# Substitutions in a nanobody against CutA

On the cation tolerance protein CutA, this nanobody covers two neighboring helices, the loops beside them and part of a tail rich in glycine and proline. The surface mixes nonpolar side chains with charged arginines and glutamates. All structures and binding effects described here are computed, so however reasonable they look, none has been measured.

Target sequence: MADHLLVYITTQNEAEALRIGRAVVESRLAACANVLPAIRSVYWWDGRVVEDGEALLLLKTRAGVLEPLIQAVRELHSYSVPCVTAFPIVGGNPDYLKWVTEETTGGMNSGPGAPPPGAGGS

Starting nanobody: EVQLVESGGGLVQPGRSLTLSCAASGFTISTYIMGWYRQAPGKQRELVAAILASYTRYADSVKGRFTISRDNAKNSIYLQMNSLRPEDTALYYCAAREITTTGSKDYWGQGTQVTVSS

Predicted starting complex, target first:
């Protein structure tokens, strides 16, 4: 089982992706969030293939927090059945992956009133 | 108007337990990062515990002794404090962080005093 995950989330718009991404990073459920502000989605809806604009939120995190991360996203997301899926990171820069572990293992200076995390890896 | 009202503080002997409560009004806690902070005389305010959805985090000094929880129906969070020590003496604050598109906004209660002494 991979220790680190890329989590793929689609949202209604960029504002939602940023809001969710900030919340989960600040809560140490993810080390970082990347947002693509505009994607095109093609899917079945009401018996038809439709095309919509959405946003994409990508998170890098530790496997140990995946379940609470999914629950947090479900509570924060505007969709009733949001796309939240995880992909294994099978390798990468070891210093970067160590940083992902460190930032998701329990930050002492996060939460209300805490200073924002410094500029870390993305 | 956003309000956070703490209760449950008091004077207790070392080794005993105490439960703090924080009732929130003016917003729904389920989508906020909620937390307990404390400030002892002459010290900086420090995070004690935080909760988002089902995910909880604790300061190292309280892990295994304190438990944060929430009750969405009562729009409240709690801090169960077990095995209290004199160094837990502090003013305990309930806090909420609203995450917005452009940043965040923090709300604070007035605090409830916990004193642990013989």
């Amino acid at each position: 089982m991979a220790d680190h995950l890329l989590v793929y989330i689609t949202t209604q718009n960029e504002a939602e992706a940023l809001r969710i991404g900030r919340a989960v990073v600040e809560s140490r459920l993810a080390a970082c969030a990347n947002v693509l502000p505009a994607i095109r989605s093609v899917y079945w809806w009401d018996g038809r293939v439709v095309e919509d604009g959405e946003a994409l939120l990508l998170l890098k995190t530790r496997a140990g927090v995946l379940e609470p991360l999914i629950q947090a996203v479900r509570e924060l997301h505007s969709y009733s059945v949001p796309c939240v899926t995880a992909f294994p990171i099978v390798g990468g820069n070891p210093d970067y992956l160590k940083w992902v572990t460190e930032e998701t293992t329990g930050g002492m200076n996060s939460g209300p009133g805490a200073p924002p995390p410094g500029a870390g890896g993305s | 108007e956003v309000q956070l009202v703490e209760s449950g503080g008091g004077l207790v002997q070392p080794g005993r337990s105490l439960t703090l409560s924080c009732a929130a009004s003016g917003f729904t806690i389920s989508t906020y990062i909620m937390g307990w902070y404390r400030q002892a005389p002459g010290k900086q305010r420090e995070l004690v515990a935080a909760i988002l959805a089902s995910y909880t985090r604790y300061a190292d000094s309280v892990k295994g002794r304190f438990t944060i929880s929430r009750d969405n129906a009562k729009n409240s969070i709690y801090l169960q404090m077990n095995s209290l020590r004199p160094e837990d003496t502090a003013l305990y604050y309930c806090a909420a962080r609203e995450i917005t598109t452009t940043g965040s906004k923090d709300y604070w209660g007035q605090g409830t005093q916990v004193t642990v002494s013989s």

Residues are numbered sequentially along each chain, without an antibody numbering scheme. In the starting model, the binder's CDR2 lies across both helices, near target Ala23 and Ala72, while CDR3 reaches from target Ala15 to Pro112 in the tail. Each mutant is made from the running best and compared with it.

## Ala53 to Val

Binder Ala53, in CDR2, rests against Ala72 and Glu75 on a target helix. With valine here, predicted binding is improved, and the mutant becomes the running best.

Val53 keeps both contacts and adds target Gln71, probably because its branched side chain covers more of the helix. The gain comes even though binder Arg70 loses its salt bridge to target Glu75 and binder Ile99 loses contact with target Arg19.

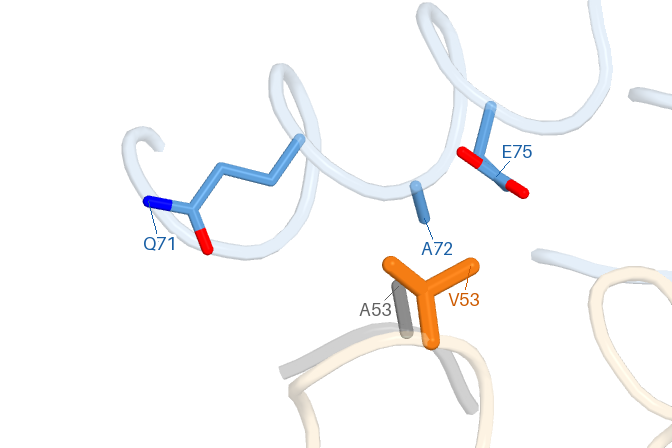
Ala53 to Val beside target Gln71, Ala72 and Glu75, with the old side chain gray, the new one orange and target residues blue. Only one of the repeated predictions is pictured each time, with dashes for its possible hydrogen bonds; a bond that most other predictions lack is treated as absent in the text.

## Ile33 to Arg

Arginine replaces Ile33 of CDR1, which only grazes target Ala23, Glu26, Ser27 and Pro112. The calculation strongly disfavors this mutant and cannot place it reliably on CutA. A lightly contacting residue may still occupy a confined space, with no room for a long, charged replacement.

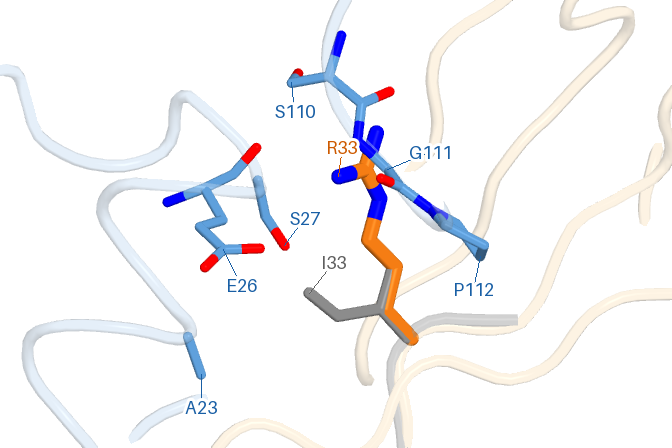
Ile33 to Arg, overlaid on the earlier complex near target Ala23, Glu26, Ser27 and Pro112.

## Thr31 to Phe

Thr31 of CDR1 leans on target Leu76. When it becomes phenylalanine, predicted affinity decreases. The ring only brushes target Glu75 and Leu76, suggesting that it is too large to settle where threonine sits.

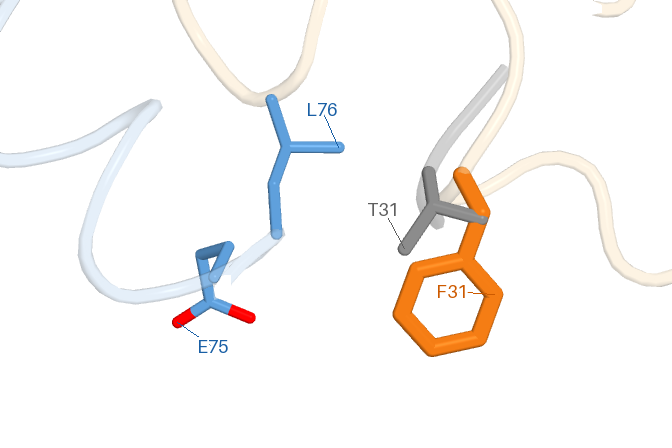
Thr31 to Phe beside target Glu75 and Leu76.

## Arg57 to Asn

In the running best, Arg57 of CDR2 hydrogen-bonds to the backbone of target Ser27 and Gly107 and lies against Ser27 and Arg28. Asparagine in its place reduces predicted binding.

No dependable bound arrangement emerges. Asparagine can also donate hydrogen bonds, but it is probably too short to link the end of the target helix with the tail.

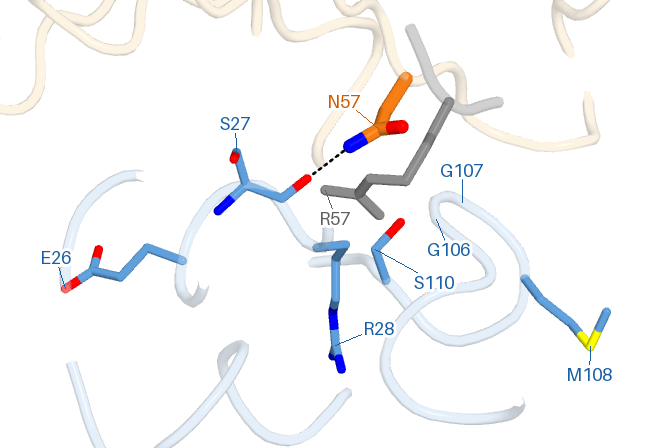
Arg57 to Asn with target Ser27, Arg28, Gly107 and Met108.

## Ile99 to Arg

Ile99 of CDR3, which sits against target Arg22 and Ala23, changes to arginine. The substitution is disfavored by the calculation.

The nanobody docks differently, with Arg99 touching target Tyr43 and forming a salt bridge to target Glu54. A positive charge may be unwelcome beside target Arg22, and a new salt bridge elsewhere need not make up for leaving that position.

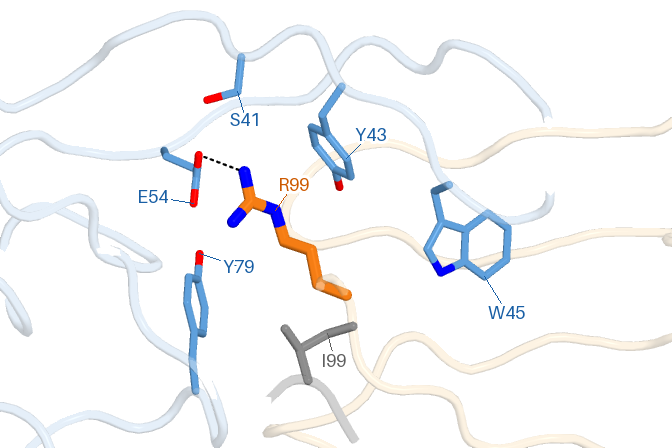
Ile99 to Arg near target Tyr43 and Glu54, with the old binder overlaid on the new placement.

## Ser30 to Pro and Ser54 to Gly

Two binder serines change together: Ser30, hydrogen-bonded to target Glu75, becomes proline, and Ser54, hydrogen-bonded to target Gln71, becomes glycine. The modelled interface deteriorates.

Pro30 touches Glu75 without a hydrogen bond, and Gly54 makes no lasting contact. Losing the hydroxyls is a plausible cause, as is altered loop flexibility, but the two substitutions cannot be separated.

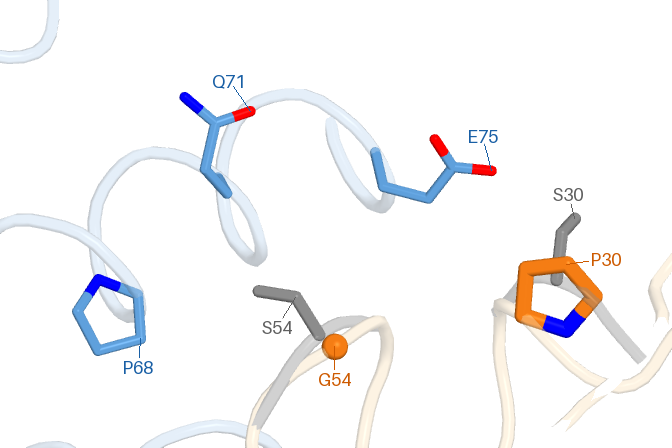
Ser30 to Pro and Ser54 to Gly beside target Pro68, Gln71 and Glu75.

## Tyr55 to Arg and Arg57 to Asn

Tyr55 of CDR2 covers a nonpolar patch formed by target Leu29, Val65 and Pro68. It becomes arginine, while binder Arg57, bonded to the target backbone, again becomes asparagine. Predicted affinity decreases sharply, and the binder's position is left uncertain.

The loss exceeds that from Asn57 alone, which suggests an added cost for putting a charge over this patch.

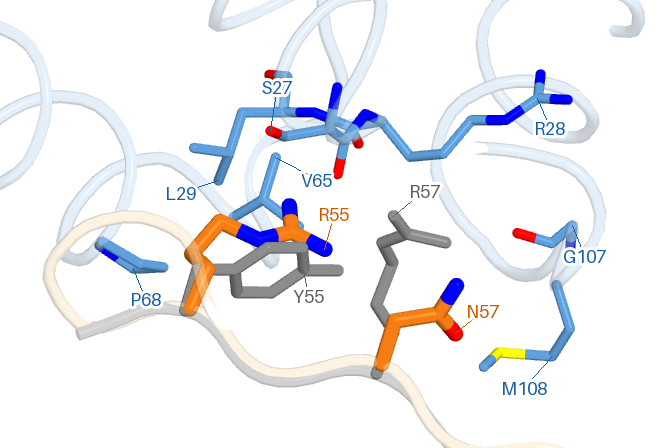
Tyr55 to Arg and Arg57 to Asn, overlaid on the earlier complex near target Arg28, Leu29, Val65 and Pro68.

## Tyr55 to Gly

Glycine at binder position 55 removes the whole side chain from target Leu29, Val65 and Pro68. Predicted binding is greatly reduced, with no convincing docking. The patch is presumably left uncovered, and glycine may also loosen CDR2.

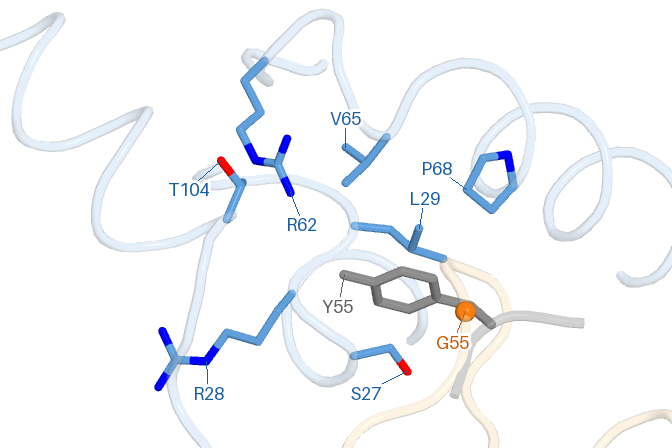
Tyr55 to Gly, overlaid on the earlier complex near target Leu29, Val65 and Pro68.

## Tyr55 to Phe

Phenylalanine retains the binder ring that lies on target Leu29, Val65 and Pro68 and omits only its hydroxyl. The calculation disfavors the change.

Phe55 touches the same residues, so the contacts do not explain the loss. It is milder than with glycine, suggesting that both ring and hydroxyl contribute.

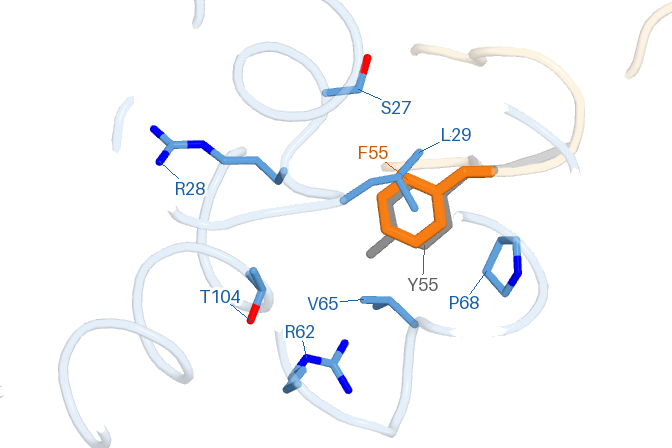
Tyr55 to Phe among target Leu29, Arg62, Val65, Pro68 and Thr104.

## Thr101 to Asp

Thr101 of CDR3 touches target Ala15 and Leu18, and its backbone hydrogen-bonds to target Arg22. With aspartate, predicted affinity increases, so Asp101 joins Val53 in the running best.

Asp101 keeps the Ala15 contact and the backbone bond but lets go of Leu18. Its negative charge may suit nearby target Arg19 and Arg22, although no salt bridge appears.

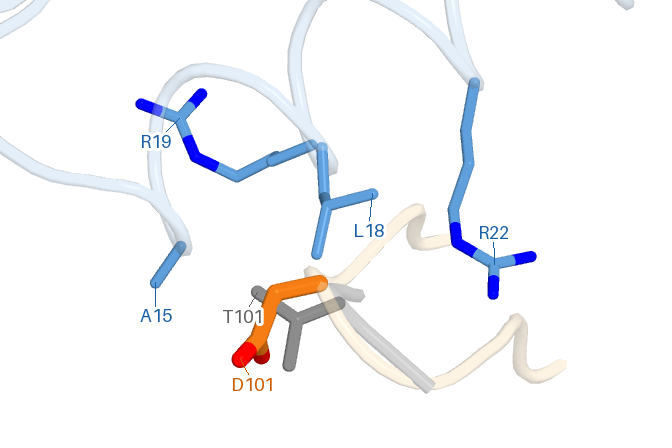
Thr101 to Asp beside target Ala15, Leu18, Arg19 and Arg22.

## Asp101 to Tyr and Asp106 to Phe

Both of these CDR3 aspartates become aromatic. Asp101 contacts target Ala15 and Arg22, while Asp106 hydrogen-bonds to the backbone of target Gly113. The modelled interface deteriorates severely, leaving no trustworthy contacts to inspect.

Lost charge or added bulk at either site could be responsible.

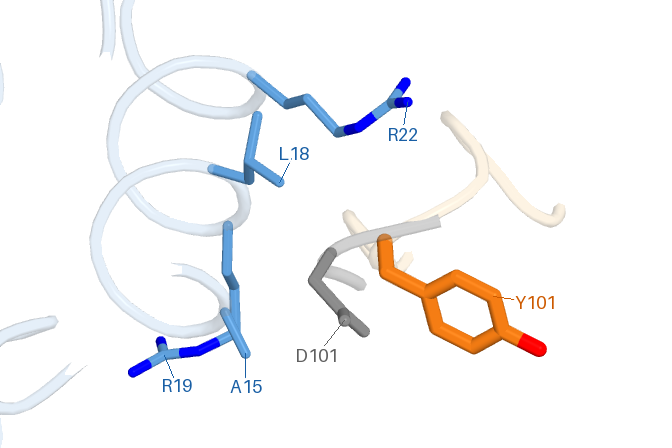
Asp101 to Tyr, overlaid on the earlier complex near target Ala15, Leu18, Arg19 and Arg22.

## Arg97 to Leu

Arg97 of CDR3 forms a salt bridge with target Glu26 and rests on target Pro112. Leucine here is strongly disfavored by the calculation, and the binder finds no well-defined position.

Leucine offers nonpolar surface but cannot pair with glutamate, so the missing salt bridge is the likely cause.

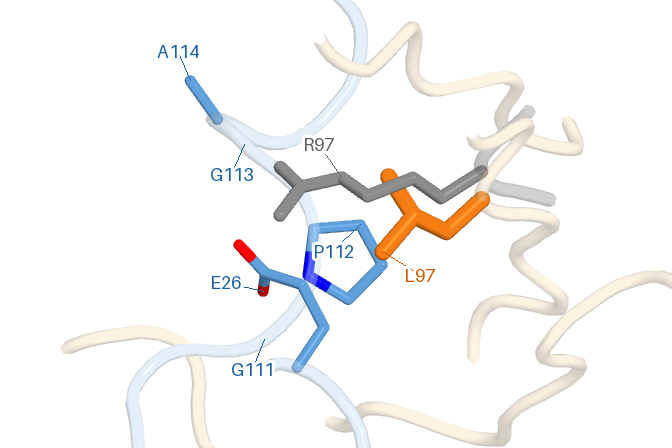
Arg97 to Leu with target Glu26, Gly111 and Pro112.

## Tyr55 to Thr and Ile99 to Met

Threonine replaces binder Tyr55 over target Leu29, Val65 and Pro68, and methionine replaces binder Ile99 against target Arg22 and Ala23. A large decrease in predicted affinity follows, and the complex cannot be modelled with confidence.

Removing the ring could account for this, given the other mutants at position 55. The effect of methionine alone remains unknown.

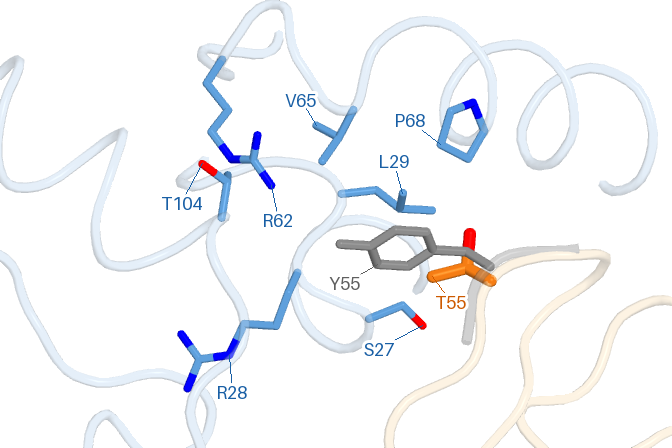
Tyr55 to Thr with target Leu29, Val65 and Pro68.

## Val53 to Ala and Tyr55 to Val

Binder Val53, touching target Gln71, Ala72 and Glu75, returns to alanine, while Tyr55, on its nonpolar patch, becomes valine. Predicted binding is much reduced.

Ala53 retains only target Glu75, and Val55 reaches target Leu29 and Pro68 but misses Val65. Binder Thr31 and Leu52 also lose target Leu76 and Ser27, respectively. New hydrogen bonds from binder Ser54 to Glu75 apparently cannot offset the thinner packing.

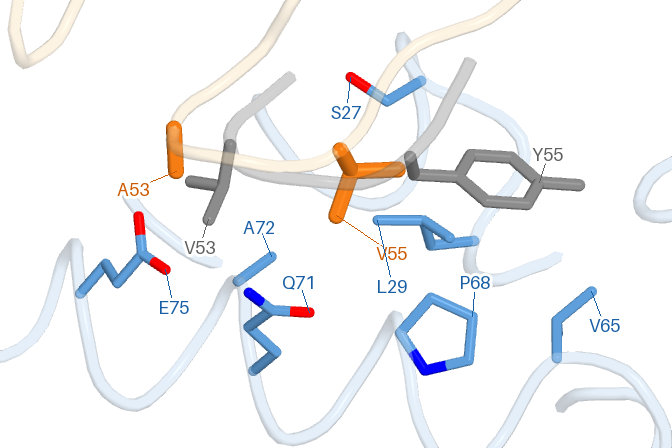
Val53 to Ala and Tyr55 to Val with target Leu29, Val65, Pro68, Ala72 and Glu75.

## Ile99 to Gln

Glutamine takes the place of binder Ile99 against target Arg22 and Ala23. The modelled interface deteriorates greatly, and no reliable placement is found.

Together with the arginine mutant, this suggests that the site prefers a compact nonpolar side chain to a flexible polar one, charged or not.

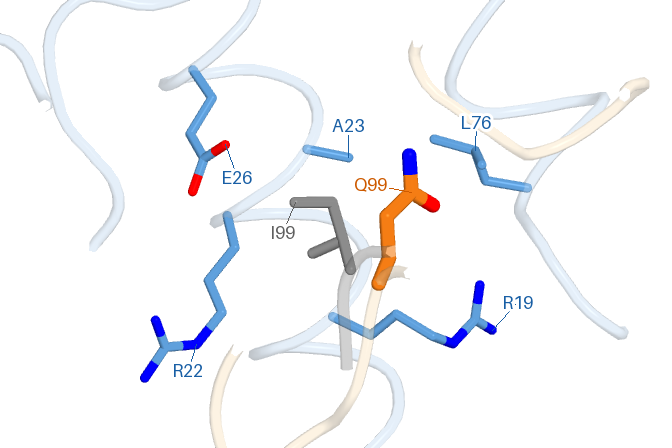
Ile99 to Gln, overlaid on the earlier complex near target Arg19, Arg22, Ala23 and Glu26.

## Ser30 to Asn

Ser30 of CDR1, which only skims target Glu75 in the running best, becomes asparagine. Predicted binding is essentially unchanged, and serine stays.

Asn30 does hydrogen-bond to Glu75, but such a bond may do little more than replace one to water.

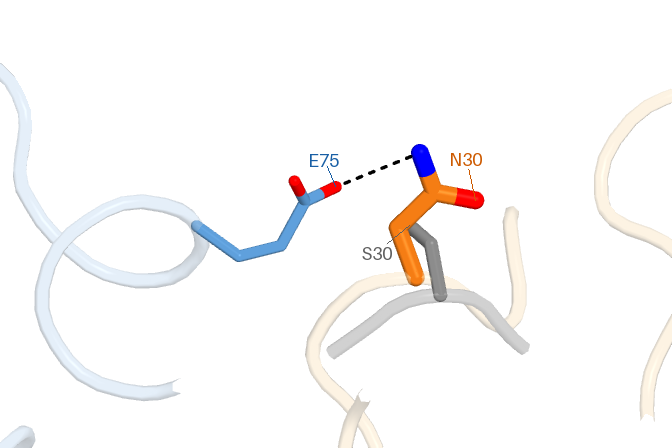
Ser30 to Asn beside target Glu75.

## Leu52 to Phe and Gly103 to Trp

Leu52 of CDR2, nestled among target Ala23, Ser27 and Ala72, becomes phenylalanine. Gly103 of CDR3, in faint contact with target Arg22, becomes tryptophan. The pair is favored by the calculation, and both enter the running best.

Phe52 keeps leucine's contacts and adds target Leu29 and Leu76, whereas Trp103 still only grazes Arg22. Binder Ile33 now presses on target Glu26 and Ser27, and binder Ile99 also reaches Glu26. Fuller packing between the helices is a plausible explanation, though neither substitution is tested alone.

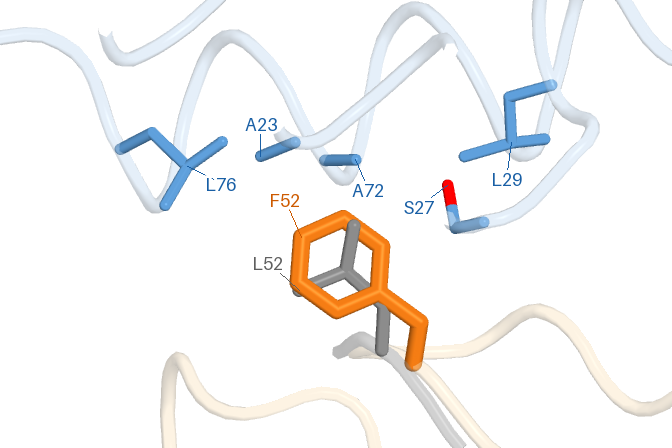
Leu52 to Phe among target Ala23, Ser27, Leu29, Ala72 and Leu76.

## Ile33 to Trp and Arg97 to Glu

Binder Ile33, against target Glu26 and Ser27, becomes tryptophan, and binder Arg97, the salt-bridge partner of Glu26, becomes glutamate. Predicted affinity decreases steeply, with no credible bound structure.

Glu97 would face a like charge and Trp33 may crowd the helix. Either effect would fit the earlier single substitutions at these positions.

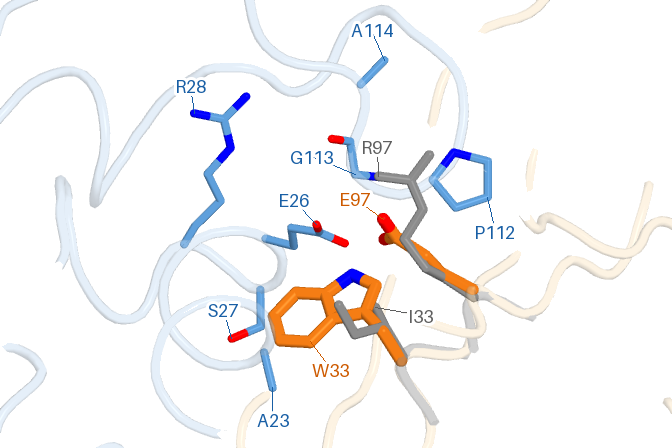
Ile33 to Trp and Arg97 to Glu, overlaid on the earlier complex near target Glu26, Ser27 and Pro112.

## The design with Phe52, Val53, Asp101 and Trp103

The best design overall carries Leu52 to Phe, Ala53 to Val, Thr101 to Asp and Gly103 to Trp. Its predicted binding is greatly improved over the start, and its interface is modelled with confidence.

Final nanobody: EVQLVESGGGLVQPGRSLTLSCAASGFTISTYIMGWYRQAPGKQRELVAAIFVSYTRYADSVKGRFTISRDNAKNSIYLQMNSLRPEDTALYYCAAREITDTWSKDYWGQGTQVTVSS

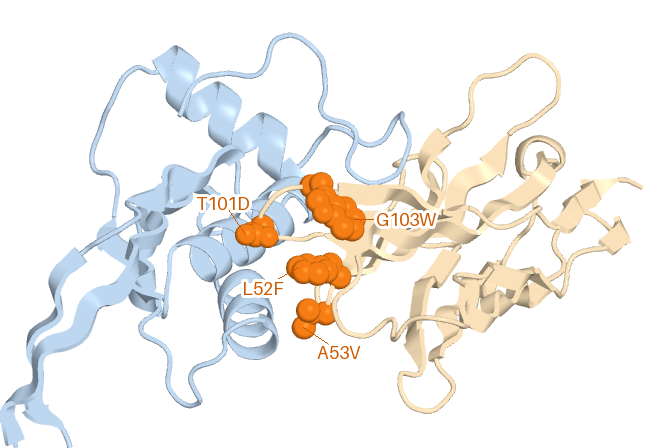
The whole final complex, with CutA pale blue, the nanobody pale orange and side chains that differ from the start as orange spheres.

## What the predictions favor against CutA

In CDR2, the predictions favor close nonpolar packing: valine at 53 against target Ala72 and Glu75, and tyrosine at 55 over target Leu29, Val65 and Pro68. Phenylalanine at 52, between the helices, is favored in combination with tryptophan at 103. Arginine at 57 supplies the reach to bond with the target backbone.

In CDR3, they favor arginine at 97 opposite target Glu26, isoleucine at 99 against target Arg22 and Ala23, and aspartate at 101 near the arginines of that helix. Framework residues Tyr37, Leu47 and Trp108 contact the target's tail, although no mutant tests them.

The changes to avoid, according to the calculation, are removing the ring at binder position 55, shortening Arg57, giving up the positive charge at 97, putting a polar side chain at 99, and adding bulk at 31 or 33. An extra hydrogen bond from position 30 brings no clear predicted gain. On this surface, the favored side chains fit the available space and complement the local charge.